A nanobody against a DUF3224 domain-containing protein

The starting design is a nanobody that lies across several strands and adjoining loops of its target, a DUF3224 domain-containing protein from Acidobacteriota. All structures and effects on binding described here are computed, not measured. Residues are numbered sequentially along each chain, without an antibody numbering scheme.

Target sequence: MRKLWLIGCSVLLLSSLLLAKDKLVSQWNCGQPSDAHSIDVGDQANHSYAVTKTTCTATKSEVGGVKEKEGIGTQFNETMGDTTTWHGVFVVTAENGDKIHYTYASAGKGMVKGGQFQSGSNKWSMVGGTGKFASAKGEGSCQGKGNADGTVTWDCEGTYTLK

Starting design: QVQLVESGGGLVQPGGSLRLSCAASRSVSEFYFVGWYRQAPGKERESVASHTSDFGTYYADSVKGRFTISRDNAKNTVYLQMNSLKPEDTAVYYCTTRLRGEWVSSWGQGTQVTVSS

A model of the two together, with the target as the first chain:
């Protein structure tokens, strides 16, 4: 009788710890870079490095009950042939004015054709922010599709905690 | 709006060279994207060479090492130097651009390039 009671309490505490993460599902539209500078390497055709700054607008996104609105990505990218890779930081301003910080867990990878982004993927880490998001942590991924007008649509998913 | 006027097309023998020019009504430093496309009879329009602010300079495989895109900022002109021309390069060549912050491309009227003996 006494042993069954203690086992039951322990299992409940472990179950609570395993359920501590929230789900993130979001969609973003990213425009032309507002600032971008590329330099051709000169060793072979279609090889360049760039530093870029891009503004994205959330069309669907909520973290801790607060909508995400605008994100600014600052990135270093290398394009070689029809492939591009990038690293950077994505800083989100939520509707309440607080900020959420994302980094890339691994380099983003994408395809470029005729100088235009076609598709790509990335893995992100949520690494804090300001106010409500100061202790935010999370991870996930995005899939990107280039649009005819030069914008990129990103569909993202992952998990996070705010503590 | 950007007005684009291509020139420098013509008839040339195989192995010859041509330099296409694209005069722009705006500073080429304002371009997010500038490119040369071509369309042969019965074919779809294809990218030949381009430059974007974030992906750098691109050449199609069929023209790598033979064609060079360049610009002269003082003249607001983009060039396509075409060397070692082949009959397969016969097409109408179009200059196109997209300004920073704009989502609609501007196109020139095209210039004919014919490579035949």
């Amino acid at each position: 009788m006494r042993k069954l009671w203690l086992i039951g309490c322990s299992v409940l505490l472990l179950s609570s710890l395993l359920l501590a993460k929230d789900k993130l599902v979001s969609q973003w539209n990213c425009g032309q870079p507002s600032d971008a500078h590329s330099i051709d390497v000169g060793d072979q055709a279609n090889h360049s490095y760039a530093v870029t700054k891009t503004t994205c607008t959330a069309t669907k996104s909520e973290v801790g009950g607060v909508k995400e609105k605008e994100g600014i990505g600052t990135q270093f990218n290398e394009t070689m042939g029809d492939t591009t890779t990038w690293h950077g930081v994505f800083v989100v301003t939520a509707e309440n004015g607080d900020k959420i910080h994302y980094t890339y867990a691994s380099a983003g990878k994408g395809m470029v054709k005729g100088g235009q982004f076609q598709s790509g993927s990335n893995k992100w880490s949520m690494v804090g922010g300001t106010g409500k998001f100061a202790s935010a942590k999370g991870e996930g991924s995005c899939q990107g599709k280039g649009n005819a007008d030069g914008t990129v649509t990103w569909d993202c998913e992952g998990t996070y905690t705010l503590k | 709006q950007v007005q684009l006027v291509e020139s420098g097309g013509g008839l040339v023998q195989p192995g010859g060279s041509l330099r296409l020019s694209c005069a722009a009504s705006r500073s080429v430093s304002e371009f997010y994207f500038v490119g040369w496309y071509r369309q042969a009879p019965g074919k779809e329009r294809e990218s030949v060479a381009s430059h974007t602010s974030d992906f750098g300079t691109y050449y199609a495989d069929s023209v790598k090492g033979r064609f060079t895109i360049s610009r002269d900022n003082a003249k607001n002109t983009v060039y396509l130097q075409m060397n070692s021309l082949k009959p397969e390069d016969t097409a109408v060549y179009y200059c196109t651009t997209r300004l920073r912050g704009e989502w609609v491309s501007s196109w020139g009227q095209g210039t004919q390039v014919t490579v035949s003996s």

CDR2 runs along the target's strands, hydrogen bonding to S38, D40, S48 and N77 and reaching the loops at N46 and G114. CDR1 and CDR3 gather around the target's Q32, while the framework touches its A45 and Q116. Each design is compared with the reference, the best design so far, initially this one.

F55S/G56Y is a much poorer predicted binder. In the reference, CDR2's F55 rests against the target's T84, V112 and F117, while G56 lies close to S38, D40 and S48. The variant cannot be placed reliably. Serine may leave the largely hydrophobic patch uncovered, and tyrosine may crowd the strands.

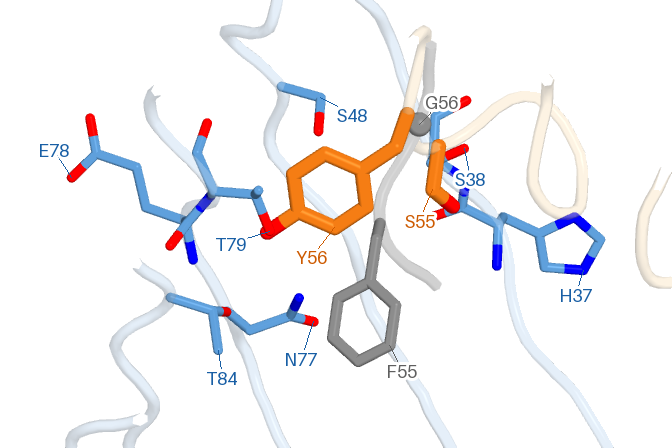
F55S/G56Y overlaid on the reference pose near target S38, S48 and T84, with old side chains gray, new ones orange and target residues blue. Here and below, any dashes link polar atoms that lie close in one sampled model; a bond that most other predictions lack is treated as absent in the text.

Y32F/F33Y, in CDR1, is expected to be a far weaker binder. The binder's Y32 lies against the target's Q32 and P33, and its F33 only grazes G114, G115 and Q116. Merely moving a hydroxyl between the rings leaves no credible binding mode, which the contacts do not explain.

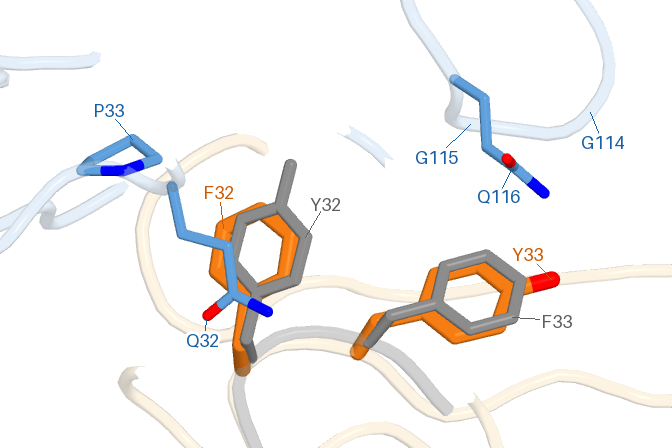
Y32F/F33Y overlaid on the reference pose beside target Q32, P33 and G114 to Q116.

With G56H/T57Y, the nanobody is a much poorer predicted binder, and its position is uncertain. The binder's T57 hydrogen bonds to the target's D40 through both backbone and side chain. Tyrosine cannot put its hydroxyl in the same place, and histidine adds bulk where glycine had no side chain.

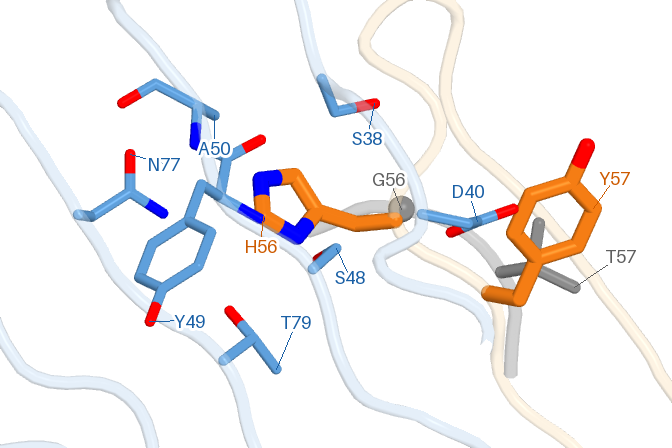
G56H/T57Y overlaid on the reference pose near target S38, D40 and S48.

D54N/F55A is also expected to be a far weaker binder, with no dependable pose. The binder's D54 sits against the target's P33 and bonds to N77 through its backbone. Asparagine keeps its shape but not its charge, while alanine removes the neighboring ring, plausibly the greater disturbance.

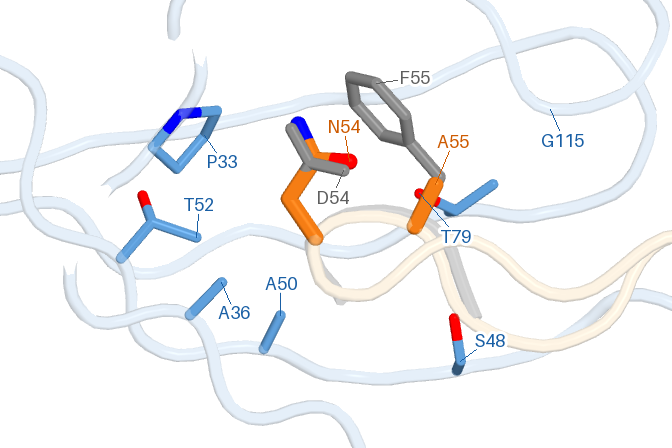
D54N/F55A with target P33, A36, S48 and T79.

The design carrying F55G/L99S is a much poorer predicted binder and has no convincing placement. L99, in CDR3, bonds to the target's Q32 through its backbone, which serine could also do. Glycine cannot cover the target's V112 and F117, so losing the ring is the likelier cause.

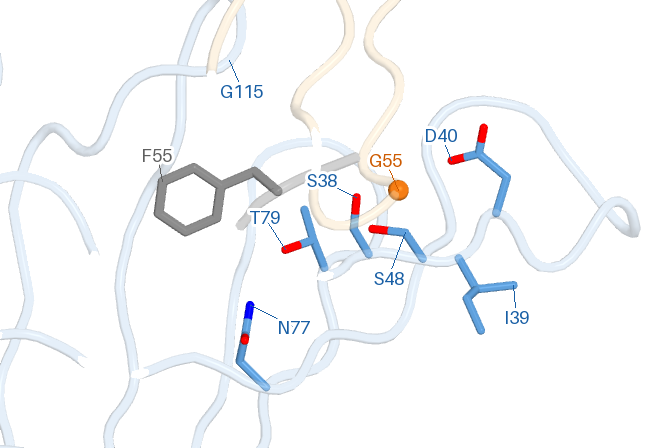
F55G overlaid on the reference pose near target S48, N77 and T79.

T57Y/L99P is expected to be a weaker binder. The binder's Y57 leans on the target's D40 without threonine's hydrogen bonds, and P99, lacking an amide hydrogen, only brushes Q32. Backbone bonds from the binder's T52 and D54 to the target's S38 and N77 also disappear, which a new bond from CDR3's R98 to target Q116 apparently cannot offset. Since this design keeps a pose, T57Y alone may not explain the G56H/T57Y result.

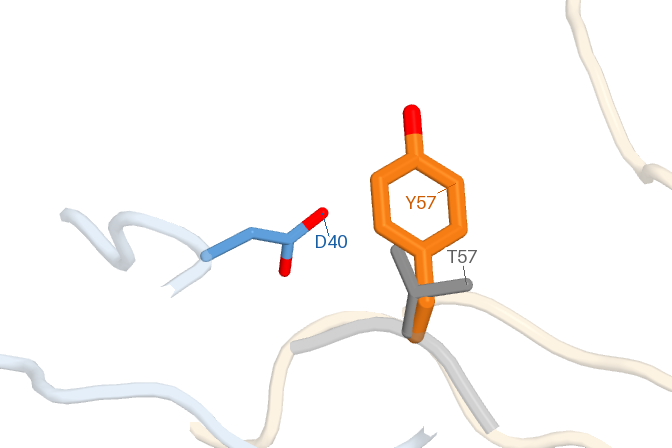
T57Y beside target D40.

F55E/R100N makes a far poorer predicted binder that cannot be positioned with confidence. R100, in CDR3, has only glancing contact with the target's Q32 and A36. Glutamate, however, would bring a charge to the nonpolar patch under the binder's F55, where shedding water is probably costly.

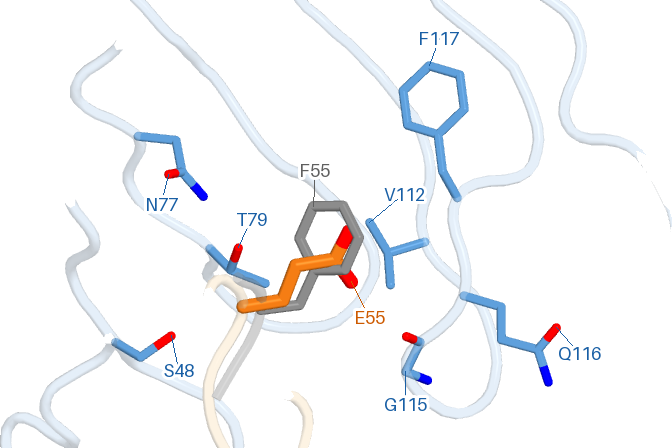
F55E overlaid on the reference pose near target V112 and F117.

For T52L/S53K, the expectation is a much weaker binder. Both CDR2 residues bond to the target's S38 through their backbones, with T52 against target G115 and S53 against target A36. No reliable pose emerges, perhaps because leucine's bulk or lysine's charge disrupts this close pairing.

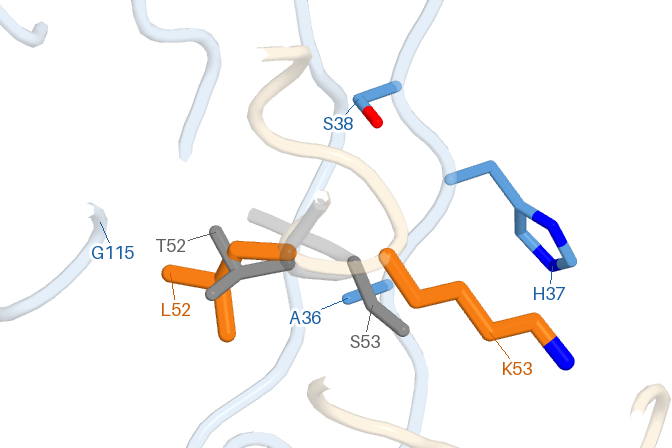
T52L/S53K overlaid on the reference pose beside target A36, S38 and G115.

F55Y/Y58N is neither a better nor a poorer predicted binder, and the reference stays. The binder's Y55 retains phenylalanine's backbone bond to the target's S48 and its packing on T84, V112 and F117, suggesting that either ring serves. At binder position 58, asparagine trades contact with the target's G114 for contact with N46.

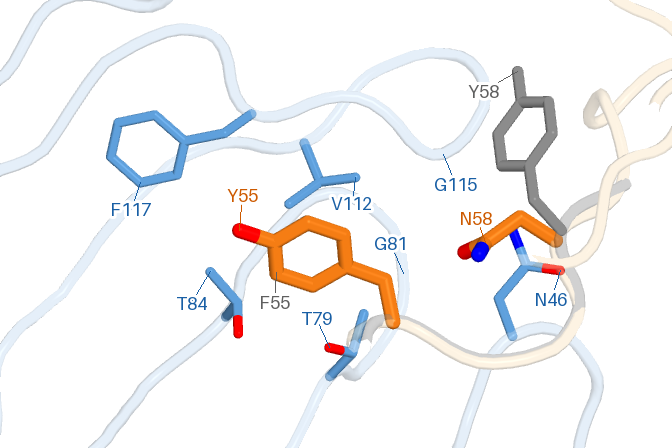
F55Y/Y58N with target N46, T84, V112 and F117.

D54T/G56D is expected to be a far weaker binder and lacks a trustworthy pose. Threonine adds branching at the binder position that meets the target's P33, and aspartate puts a negative charge near its D40. Every replacement of the binder's G56 accompanies a lost pose, hinting at a need for glycine, though none is tested alone.

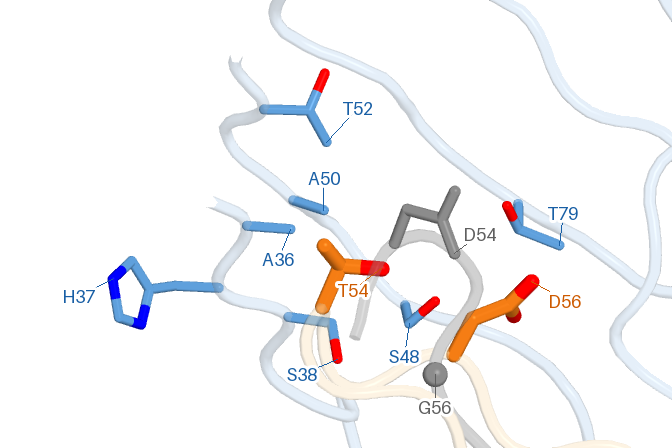
D54T/G56D overlaid on the reference pose near target A36, S38 and S48.

S53I/Y58W is a better predicted binder and becomes the reference. The binder's I53 keeps the backbone bonds to the target's S38 and extends its packing from A36 to P33. W58 reaches beyond the target's G114 to N46 and K113 and hydrogen bonds to D82, as an indole NH can. The binder's S50 also gains a bond to the backbone of target G115. Both mutations plausibly cover more surface, but their contributions cannot be separated.

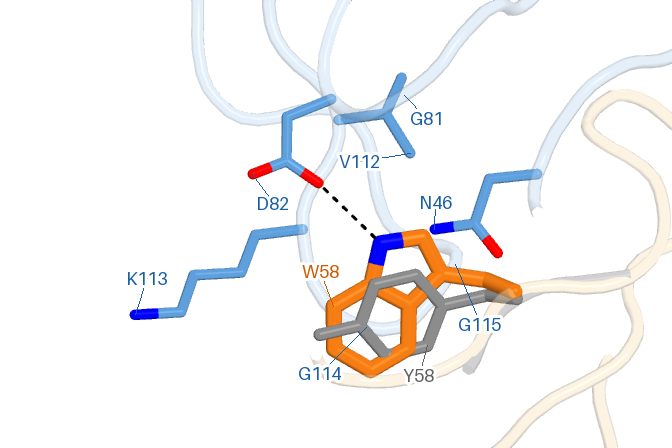
Y58W among target N46, D82, K113 and G114.

Against this reference, F55Q/R100H is expected to be a much weaker binder. The binder's Q55 keeps the bond to the target's S48, adds one to T79 and touches G115, but gives up T84, V112 and F117. H100 remains peripheral. Elsewhere, the binder's T52 and W58 gain contacts with target G115, and R98 with target Q116. These additions apparently cannot replace aromatic packing.

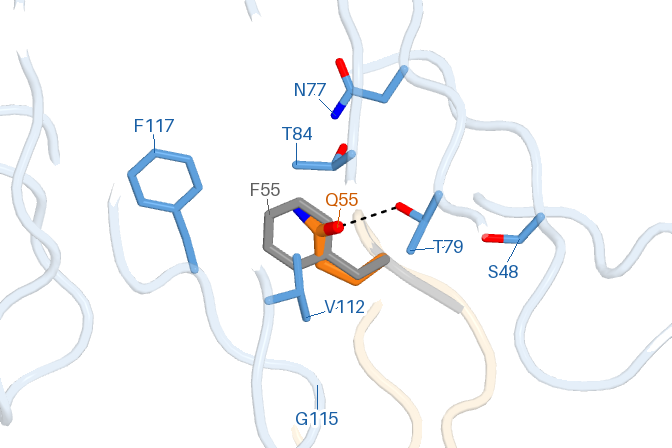
F55Q with target S48, T79, V112 and F117.

Y59Q/R98Y yields a far poorer predicted binder with no well-defined pose. The binder's Y59 bonds to the target's N46 through its backbone, and R98 lies loosely near Q32, Q116 and D149. Arginine's charge may suit the nearby aspartate, but the contacts offer no firm explanation.

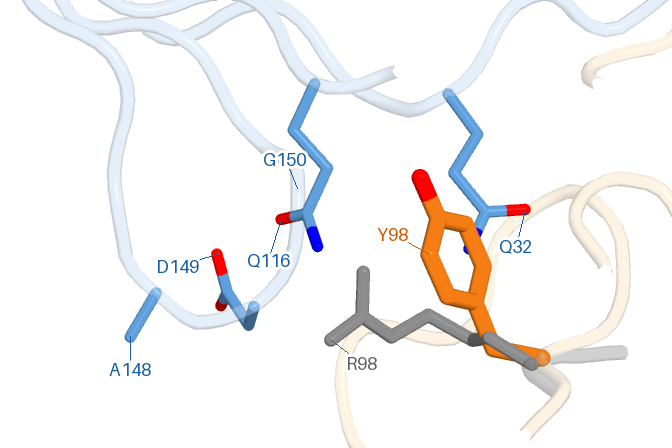
R98Y overlaid on the reference pose near target Q32, Q116 and D149.

T52S/I53M is expected to be a stronger binder and becomes the reference. The binder's S52 and M53 preserve the backbone bonds to the target's S38, and methionine still rests on A36, although packing on G115 and P33 is lost. The contacts do not account for the gain, but unbranched side chains may let the backbones pair more comfortably.

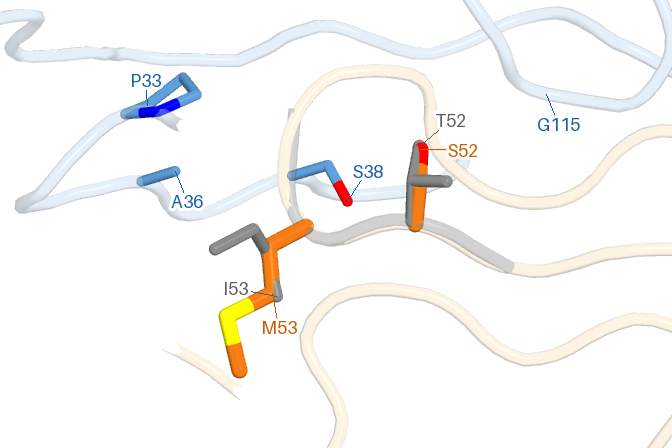
T52S/I53M beside target P33, A36, S38 and G115.

L99K/E102L is a much poorer predicted binder, without a reliable placement. Both CDR3 residues hold the target's Q32 through their backbones, so the side-chain changes may act indirectly, by reshaping the loop or making it more positive.

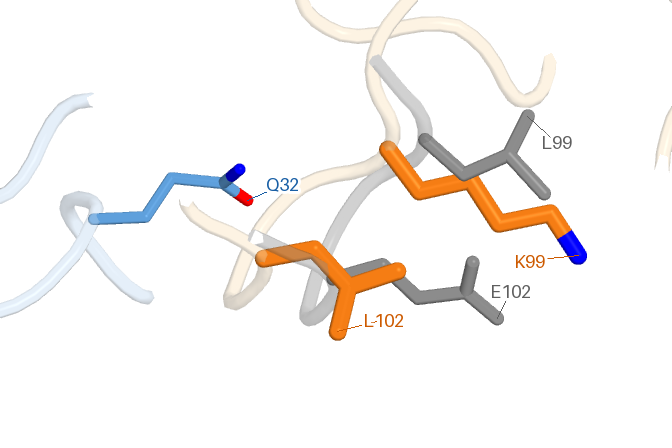
L99K/E102L overlaid on the reference pose beside target Q32.

The best design overall carries T52S/S53M/Y58W, all in CDR2. It is a far better predicted binder than the starting design, although its modelled interface is only moderately certain.

Final design: QVQLVESGGGLVQPGGSLRLSCAASRSVSEFYFVGWYRQAPGKERESVASHSMDFGTWYADSVKGRFTISRDNAKNTVYLQMNSLKPEDTAVYYCTTRLRGEWVSSWGQGTQVTVSS

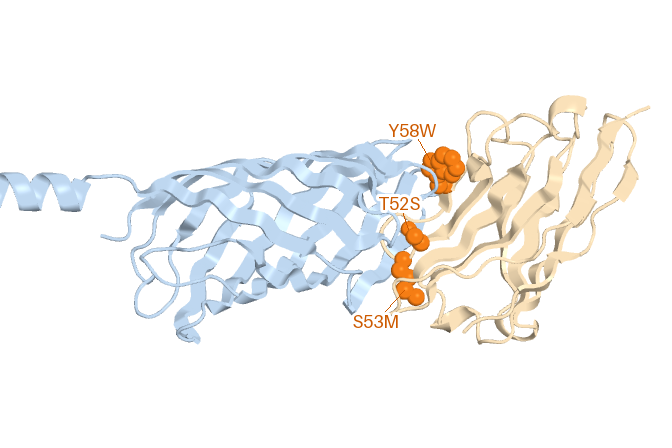
The final complex, with the target pale blue, the binder pale orange and the side chains that differ from the start as orange spheres.

For this target, the predictions favor a CDR2 whose backbone pairs with the strand at S38, with a small residue at binder position 52 and a nonpolar one, preferably methionine, at 53. They favor phenylalanine or tyrosine at 55 over the target's T84, V112 and F117, glycine at 56, threonine at 57 to bond with the target's D40, and tryptophan at 58 to reach its N46, D82 and G114. CDR3 is best left with its backbone holding the target's Q32, and CDR1 with its original aromatic pair. The predictions disfavor small or polar nonaromatic residues at 55, any side chain at 56, leucine and lysine together at 52 and 53, and proline at 99. Because all mutations come in pairs, these preferences remain inferences, best supported at position 55.